A binder for this site on RlpA, a probable endolytic peptidoglycan transglycosylase from Aquifex aeolicus, had to solve a mixed chemical problem: covering aromatic and aliphatic side chains, many on loops, while accommodating the charged groups among them. All structures and binding outcomes described here were predicted by computation, and none was measured.

The target sequence was: CSVKTSYKEKGRVYNGKCPEYAKVWVHYCPTKYAYTDRYQHLSKVKIVNPRNGKSVKISLRLNKKVRGICLPKRLKKYLGKPFLGKVYLLRCGENGVKKCPKYIRGYASWYGGKFHGRKTASGIRFNQHEYYAAHRYLPFGTLLEVKNLKNGRKVIVKVVDRGPYVRGRHLDLSYAAAKKLGMIRDGVIPFEAKVLRCGY

The starting 70-residue minibinder was: DEKPSSEEWDRQFKDFLRKMSKGADDPKTRKLVKRLKKVYRRFLKNGNKITEEDEKEMENISLRFEKLLR

A model of the two together, with the target as the first chain:
């Protein structure tokens, strides 16, 4: 089982960012959402300030530039000044999936152009010129080497969205990915995809 | 072979509703949202089980939504 070296940022980053318990420095940011460098994107945790016993349950957005956990400022009145938090995992990632199959198979279609610029389920804005995919349950950030079984062409895509919701369809691809696979005219193709990285 | 569990169906309903609702200012998409909400209500009333008829309705809603994005 080989992984393409062109995706070296994925190195060892795999499912391992979901500790059941950790002590993590908690501080505040002028942001709407909570951010962390310590958990899979959209993990849910309970954070306890041991100095006053107060706690919050909150989803965390992955941001590798954040040190520890950065909470919205609105929580400071309740939780207190920055603290070393006791952090308990409630859910790893957006939907709790911590393992990926080695391969997935099925039928893939591609996004219509009017979806460009809309927010995906992962929170990013969809860019039809990036190599993006939708899948019903694979963790966001999962990298797939997708092979069009009609012509043998391959592309590496990142799972950023949920869907499709059509029986018999298992993957939706961005325009750029579909073009690279030579599937624009076909619309729907049989595919096999190797999971290169499960989650971020 | 791949029958989703009740929990998986619930998640799929919520994800799909969110996907259509967040980008939907046009009347046609709003109609599809209403149709999917009715399927979800029946799912809940039926003990978190989806009927074959409603699986087909969800599929039809999805296909219609895809055409709107073209």
């Amino acid at each position: 089982c080989s992984v393409k070296t062109s995706y070296k940022e994925k190195g060892r980053v795999y499912n391992g960012k979901c500790p059941e318990y950790a002590k993590v420095w908690v501080h505040y940011c002028p942001t709407k959402y909570a951010y962390t460098d310590r958990y899979q994107h959209l993990s849910k945790v309970k954070i306890v300030n041991p100095r006053n016993g107060k706690s919050v349950k909150i989803s965390l957005r992955l941001n590798k530039k954040v040190r520890g956990i950065c909470l919205p400022k609105r929580l400071k009145k309740y939780l207190g000044k920055p603290f070393l938090g006791k952090v308990y995992l409630l859910r790893c990632g957006e939907n709790g999936v911590k393992k990926c199959p080695k391969y997935i198979r099925g039928y893939a279609s591609w996004y219509g152009g009017k979806f460009h610029g809309r927010k995906t389920a992962s929170g990013i804005r969809f860019n039809q010129h990036e190599y993006y995919a939708a899948h019903r349950y694979l963790p966001f950030g999962t990298l797939l080497e997708v092979k069009n079984l009609k012509n043998g062409r391959k592309v590496i895509v990142k799972v950023v969205d949920r869907g499709p919701y059509v029986r018999g369809r298992h993957l939706d691809l961005s325009y750029a990915a579909a073009k690279k696979l030579g599937m624009i005219r076909d619309g729907v193709i049989p595919f096999e995809a190797k999971v290169l990285r499960c989650g971020y | 072979d791949e029958k989703p569990s009740s929990e998986e169906w619930d998640r799929q309903f919520k994800d799909f509703l969110r996907k259509m609702s967040k980008g939907a200012d046009d009347p046609k998409t709003r109609k599809l949202v209403k149709r999917l909400k009715k399927v979800y209500r029946r799912f809940l009333k039926n003990g978190n089980k989806i009927t074959e008829e409603d699986e087909k309705e969800m599929e039809n809603i999805s296909l219609r939504f895809e055409k709107l994005l073209r």

Below, residues numbered up to 70 belong to the binder, and all higher numbers to the target. The binder presented helix 1, including positions 11 to 19, and helix 3, including positions 52 to 69. Each mutant was made from the running best, initially the starting design.

The first mutant combined Gln12Phe and Glu66Met. Gln12 had rested against the target's Tyr165, while Glu66 had formed a salt bridge with Arg169, close to the like-charged Asp172. According to the prediction, the pair bound worse than the running best. Phe12 reached Arg136 and Tyr137 as well as Tyr165, and Met66 touched Tyr111. The added packing may not have repaid the lost salt bridge.

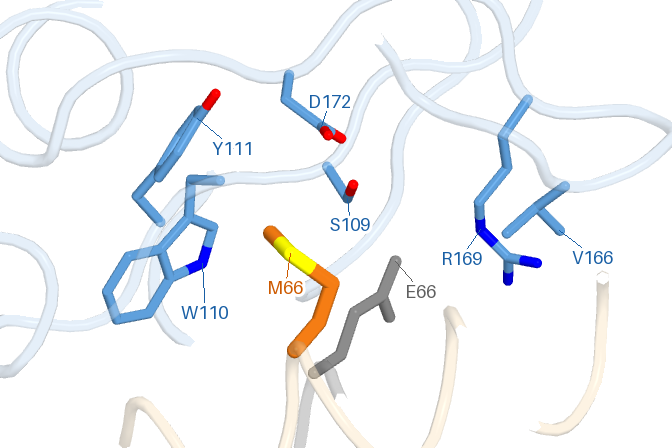
Glu66Met near Tyr111, Arg169 and Asp172, with the old side chain gray, the new one orange and target residues blue. Throughout, dashed lines are the polar contacts of just the one model drawn; a bond that most other predictions lack is treated as absent in the text.

Gln12Phe was then tried alone, exchanging the amide beside Tyr165 for a ring. The computed verdict was a large impairment. The binder could not be placed reliably on the target, so there were no contacts to explain the result.

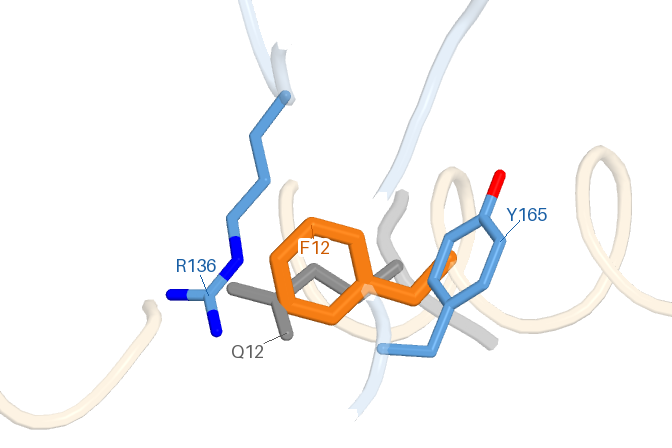
Gln12Phe beside the target's Arg136 and Tyr165.

Phe16Leu shrank another helix 1 neighbor of Tyr165. With this replacement, binding was expected to weaken. Leucine still touched the tyrosine, but the binder's Met58 no longer did, suggesting that the larger ring helped organize both helices around it.

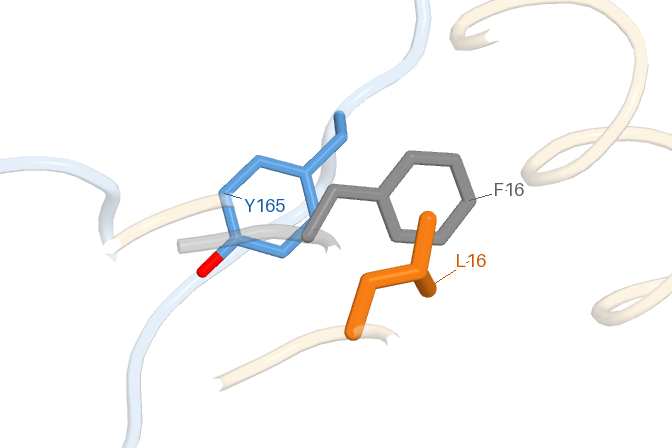
Phe16Leu beside the target's Tyr165.

Leu69Ile altered a residue that lay against Lys114 and Phe115 and made backbone hydrogen bonds with Gly113 and Lys114. The mutant was predicted to bind about as well as the running best and was not kept. Isoleucine lost the packing against Lys114 but preserved the Phe115 contact and backbone bonds, which probably sufficed.

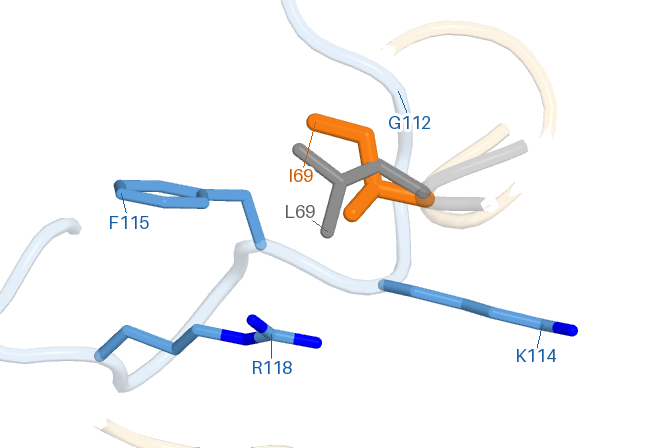
Leu69Ile near the target's Lys114 and Phe115.

Ser62Tyr and Leu69Phe put rings on helix 3, where serine had touched Tyr165 and leucine had met Lys114 and Phe115. The modelled verdict was impairment. Tyr62 contacted Pro164, Tyr165 and Val166 and hydrogen-bonded to Asp172, while Phe69 reached Arg118. These richer contacts did not explain the decline, and neither replacement could be blamed alone.

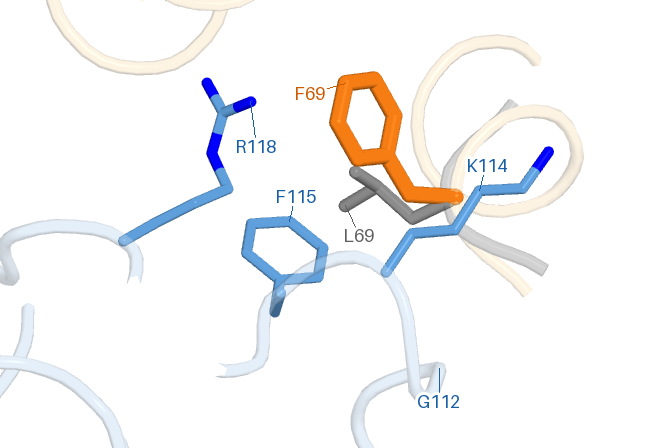
Leu69Phe among the target's Lys114, Phe115 and Arg118.

Lys56Trp replaced a helix 3 lysine that only grazed Arg167. Predicted binding weakened greatly. Tryptophan settled against that arginine, but distant Leu69 lost contact with Phe115. The bulky ring may have disturbed the seating of the whole helix.

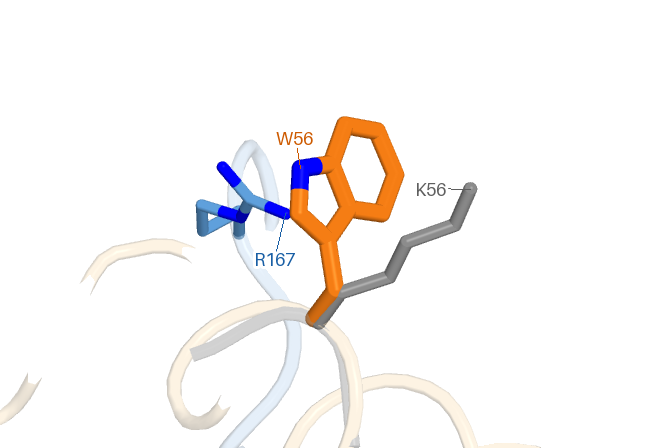
Lys56Trp beside the target's Arg167.

Leu69Tyr offered a hydroxyl-bearing ring in place of the leucine against Lys114 and Phe115. According to the prediction, this mutant bound better, and it became the running best. Tyrosine kept both neighbors and added packing and a hydrogen bond with Arg118, which also bonded to the binder's backbone at Lys19 and Met20. Engaging that arginine from both helices plausibly supplied the gain.

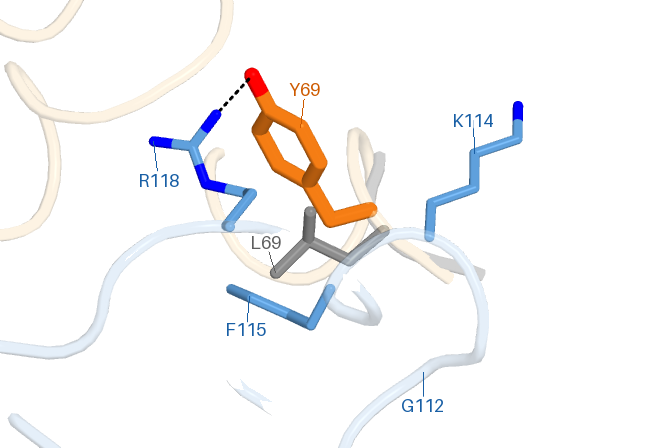
Leu69Tyr among the target's Lys114, Phe115 and Arg118.

Arg11Leu removed a long, charged helix 1 side chain that had leaned on Asn95. The computed verdict was severe impairment. No dependable arrangement of the complex emerged, so a mismatch between leucine and this polar patch remained only a guess.

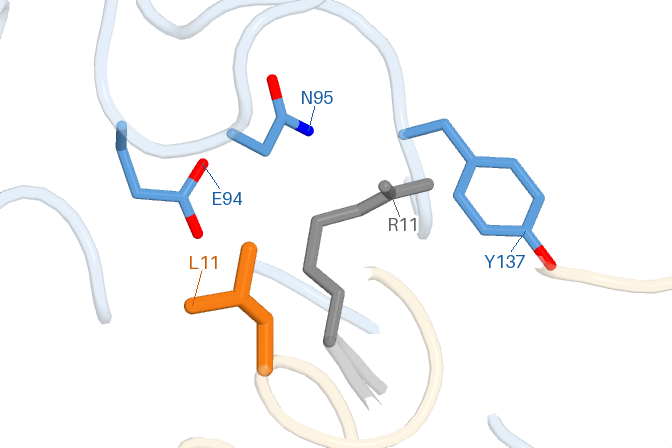
Arg11Leu near the target's Glu94, Asn95 and Tyr137.

Glu66Met, now alone, removed the carboxylate paired with Arg169. Binding was expected to weaken sharply. Methionine lay against Trp110, Tyr111 and Asp172, and the binder shifted on the target. The salt bridge had probably helped fix its position, outweighing any repulsion from Asp172.

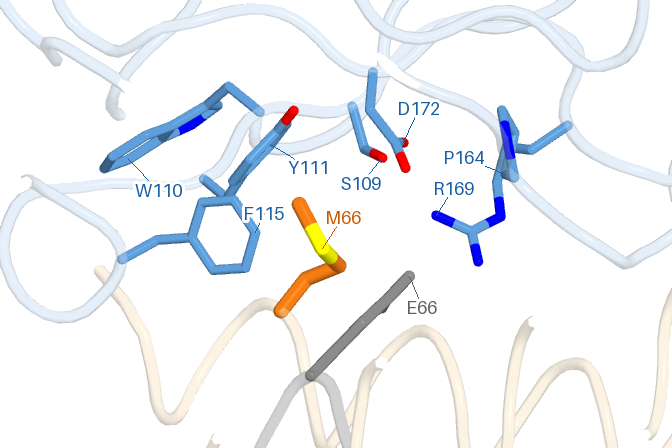
Glu66Met among the target's Trp110, Tyr111, Arg169 and Asp172.

Lys22Asp and Glu59Ser came together. Lys22, on helix 1, had touched Lys119 and hydrogen-bonded with Arg118 and Thr120; Glu59 had touched Val166 and held Arg167 by a salt bridge and a bond to its backbone. The mutant was predicted to bind better, and both replacements were carried forward. Asp22 formed a salt bridge with Arg118, while Ser59 fitted against Val166 and Arg167 and kept the backbone bond. An acid plausibly suited the basic patch around Arg118, although neither replacement was tested separately.

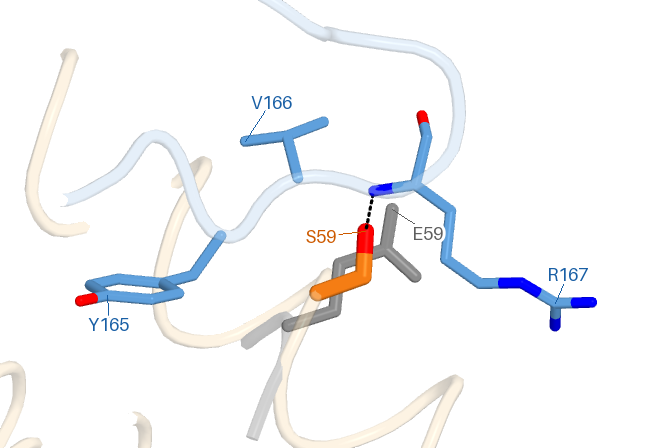
Glu59Ser beside the target's Tyr165, Val166 and Arg167.

Asp15Ser trimmed a residue that touched Arg162 and hydrogen-bonded to Tyr165 but sat near the acidic Asp161. The modelled verdict was essentially no change, so aspartate stayed. Serine retained only the Arg162 contact; relief from repulsion may have balanced the lost bond.

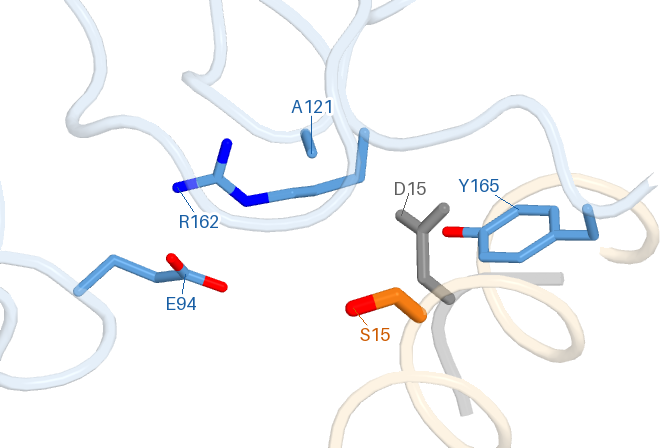
Asp15Ser near the target's Arg162 and Tyr165.

Tyr69Asn substituted a small amide for the ring lying against Lys114, Phe115 and Arg118. Predicted binding improved slightly, making this the running best. Asparagine still touched Lys114 and Phe115, kept the hydrogen bond to Arg118 and made a backbone bond with Lys114. The polar interaction apparently mattered more than the ring.

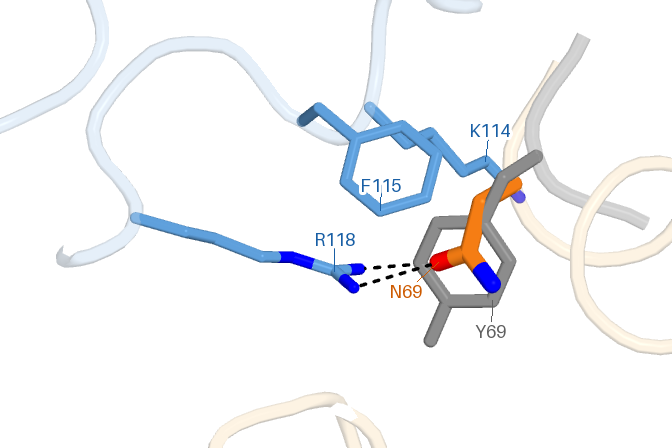
Tyr69Asn among the target's Lys114, Phe115 and Arg118.

Asp15Tyr enlarged the residue beside Arg162 and Tyr165. According to the prediction, the mutant bound worse than the running best. Tyrosine hydrogen-bonded to Glu94 and touched Ala121 and Arg162, but left Tyr165. Since serine had also given up Tyr165 without penalty, bulk seemed the likelier problem.

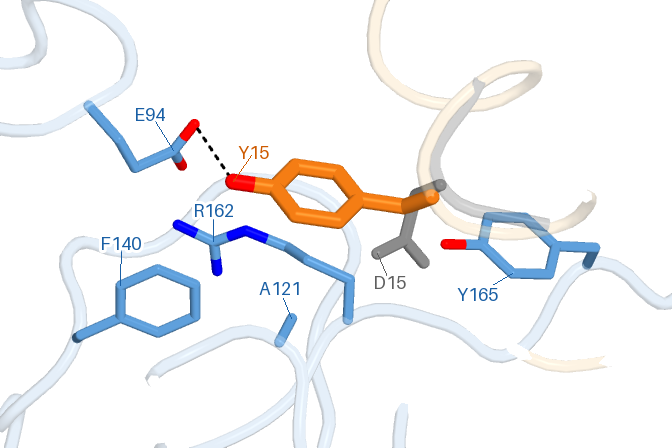
Asp15Tyr among the target's Glu94, Ala121, Arg162 and Tyr165.

Glu66Phe exchanged the salt-bridge partner of Arg169 for a nonpolar ring. The computed verdict was impairment. Phenylalanine found Phe115, while the binder's Lys19 lost its bond to the Arg162 backbone. As with methionine, hydrophobic contact seemed a poor substitute for the charge pair.

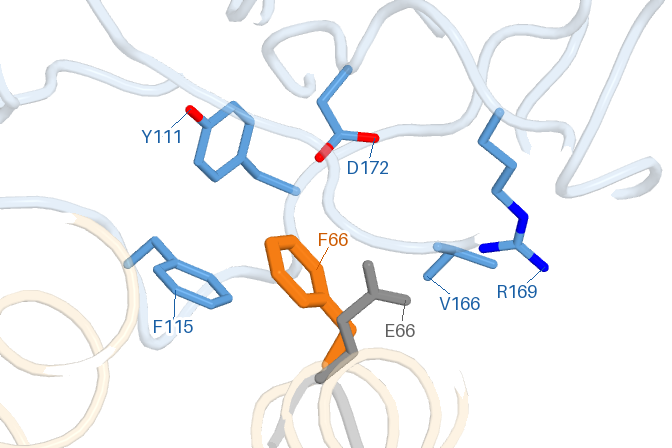
Glu66Phe near the target's Phe115, Arg169 and Asp172.

Lys19Tyr replaced the lysine that paired with Asp161 and hydrogen-bonded to the backbone of Arg162. Binding was expected to fall steeply. Tyrosine made neither interaction, instead touching Phe115 and bonding through its own backbone to Arg118. Lysine's flexible reach and positive tip probably served both original partners in a way the ring could not.

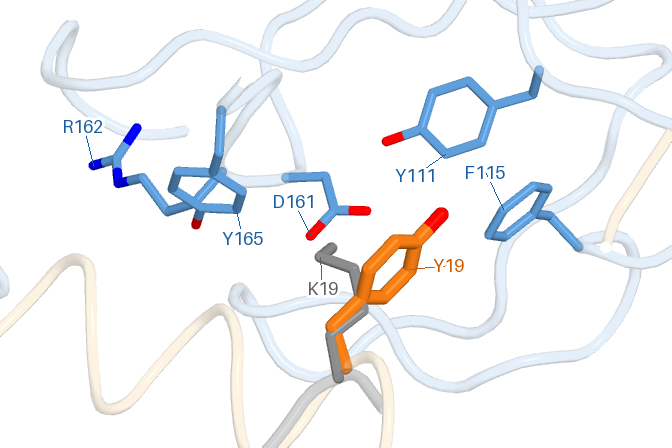
Lys19Tyr near the target's Phe115, Asp161 and Arg162.

Gln12Met made the side chain against Tyr165 nonpolar at similar length. This mutant was predicted to bind less well than the running best. Methionine kept Tyr165 and added Arg136, but Asp15 lost its packing against Tyr165. Glutamine may have better suited these partly polar surroundings.

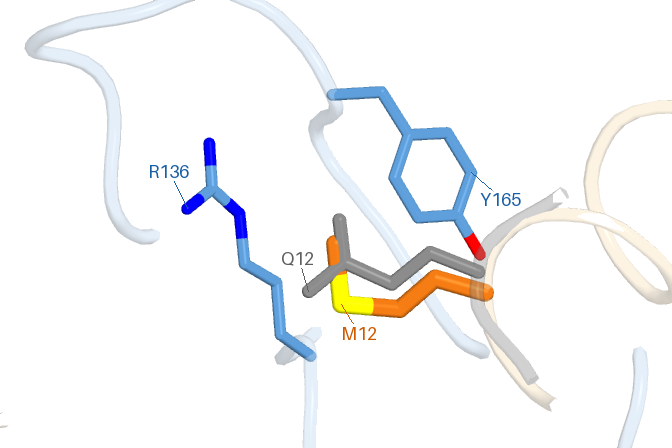
Gln12Met beside the target's Arg136 and Tyr165.

Gln12Phe was paired with Asn69Leu, changing the glutamine on Tyr165 and the asparagine bonded to Arg118. The modelled verdict was no appreciable change, and neither was kept. Phe12 spanned Arg136, Tyr137 and Tyr165; Leu69 lost Arg118 but added Gly112 packing and a backbone bond with Gly113. The contacts did not explain why phenylalanine was tolerated here, though its effect apparently depended on the surrounding sequence.

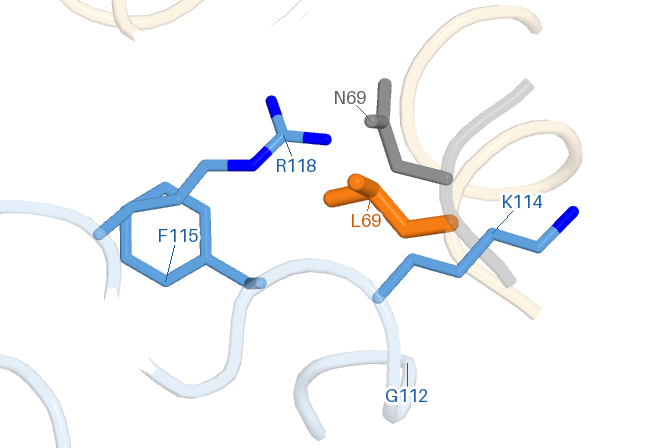
Asn69Leu among the target's Gly112, Lys114, Phe115 and Arg118.

Glu66Tyr placed a polar but uncharged ring where glutamate had paired with Arg169. With it, predicted binding weakened. Tyrosine lay against Tyr111 and Phe115, while Asn69 lost its packing against Lys114 and Phe115. The missing salt bridge, common to every replacement at position 66, was again the likely cause.

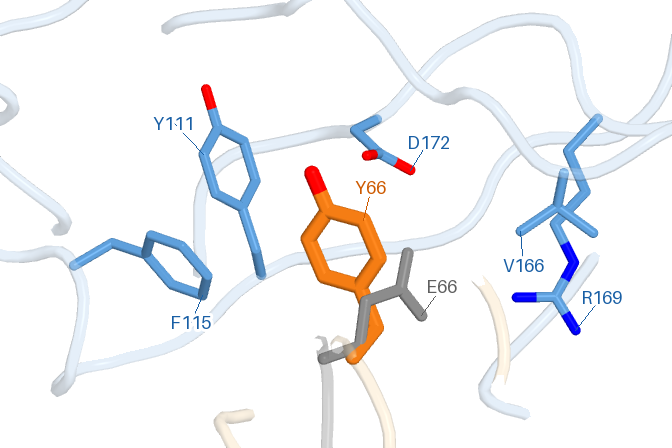
Glu66Tyr near the target's Tyr111, Phe115 and Arg169.

The best design overall carried Lys22Asp, Glu59Ser and Leu69Asn. It ranked far above the start in predicted binding, and its interface was modelled with confidence.

Its sequence was: DEKPSSEEWDRQFKDFLRKMSDGADDPKTRKLVKRLKKVYRRFLKNGNKITEEDEKEMSNISLRFEKLNR

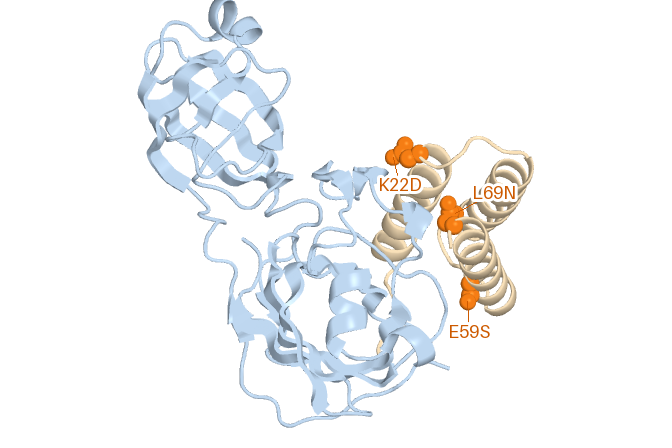
The final complex, with the target pale blue, the binder pale orange and side chains that differ from the start as orange spheres.

Taken together, the predictions favored a binder that surrounded the target's Tyr165 with Gln12, Asp15, Phe16, Met58 and Ser62, covered Val166 with Ser59 and Leu63, and met Phe115 with Phe65. Around that packing they favored matched charges: lysine at 19 for Asp161 and glutamate at 66 for Arg169, along with arginine at 11 beside Asn95. Aspartate at 22 and serine at 59 were favored as a pair. Position 15 accepted a small polar residue, and position 69 tolerated aliphatic ones but did best with a side chain able to hydrogen-bond to Arg118.

The predictions argued against trading the charges at 11, 19 or 66 for hydrophobic contact, shrinking Phe16, placing large rings at 15 or 56 and, in most backgrounds, making position 12 nonpolar. At this site, touching more of the target was often less useful than keeping a well-placed polar partner.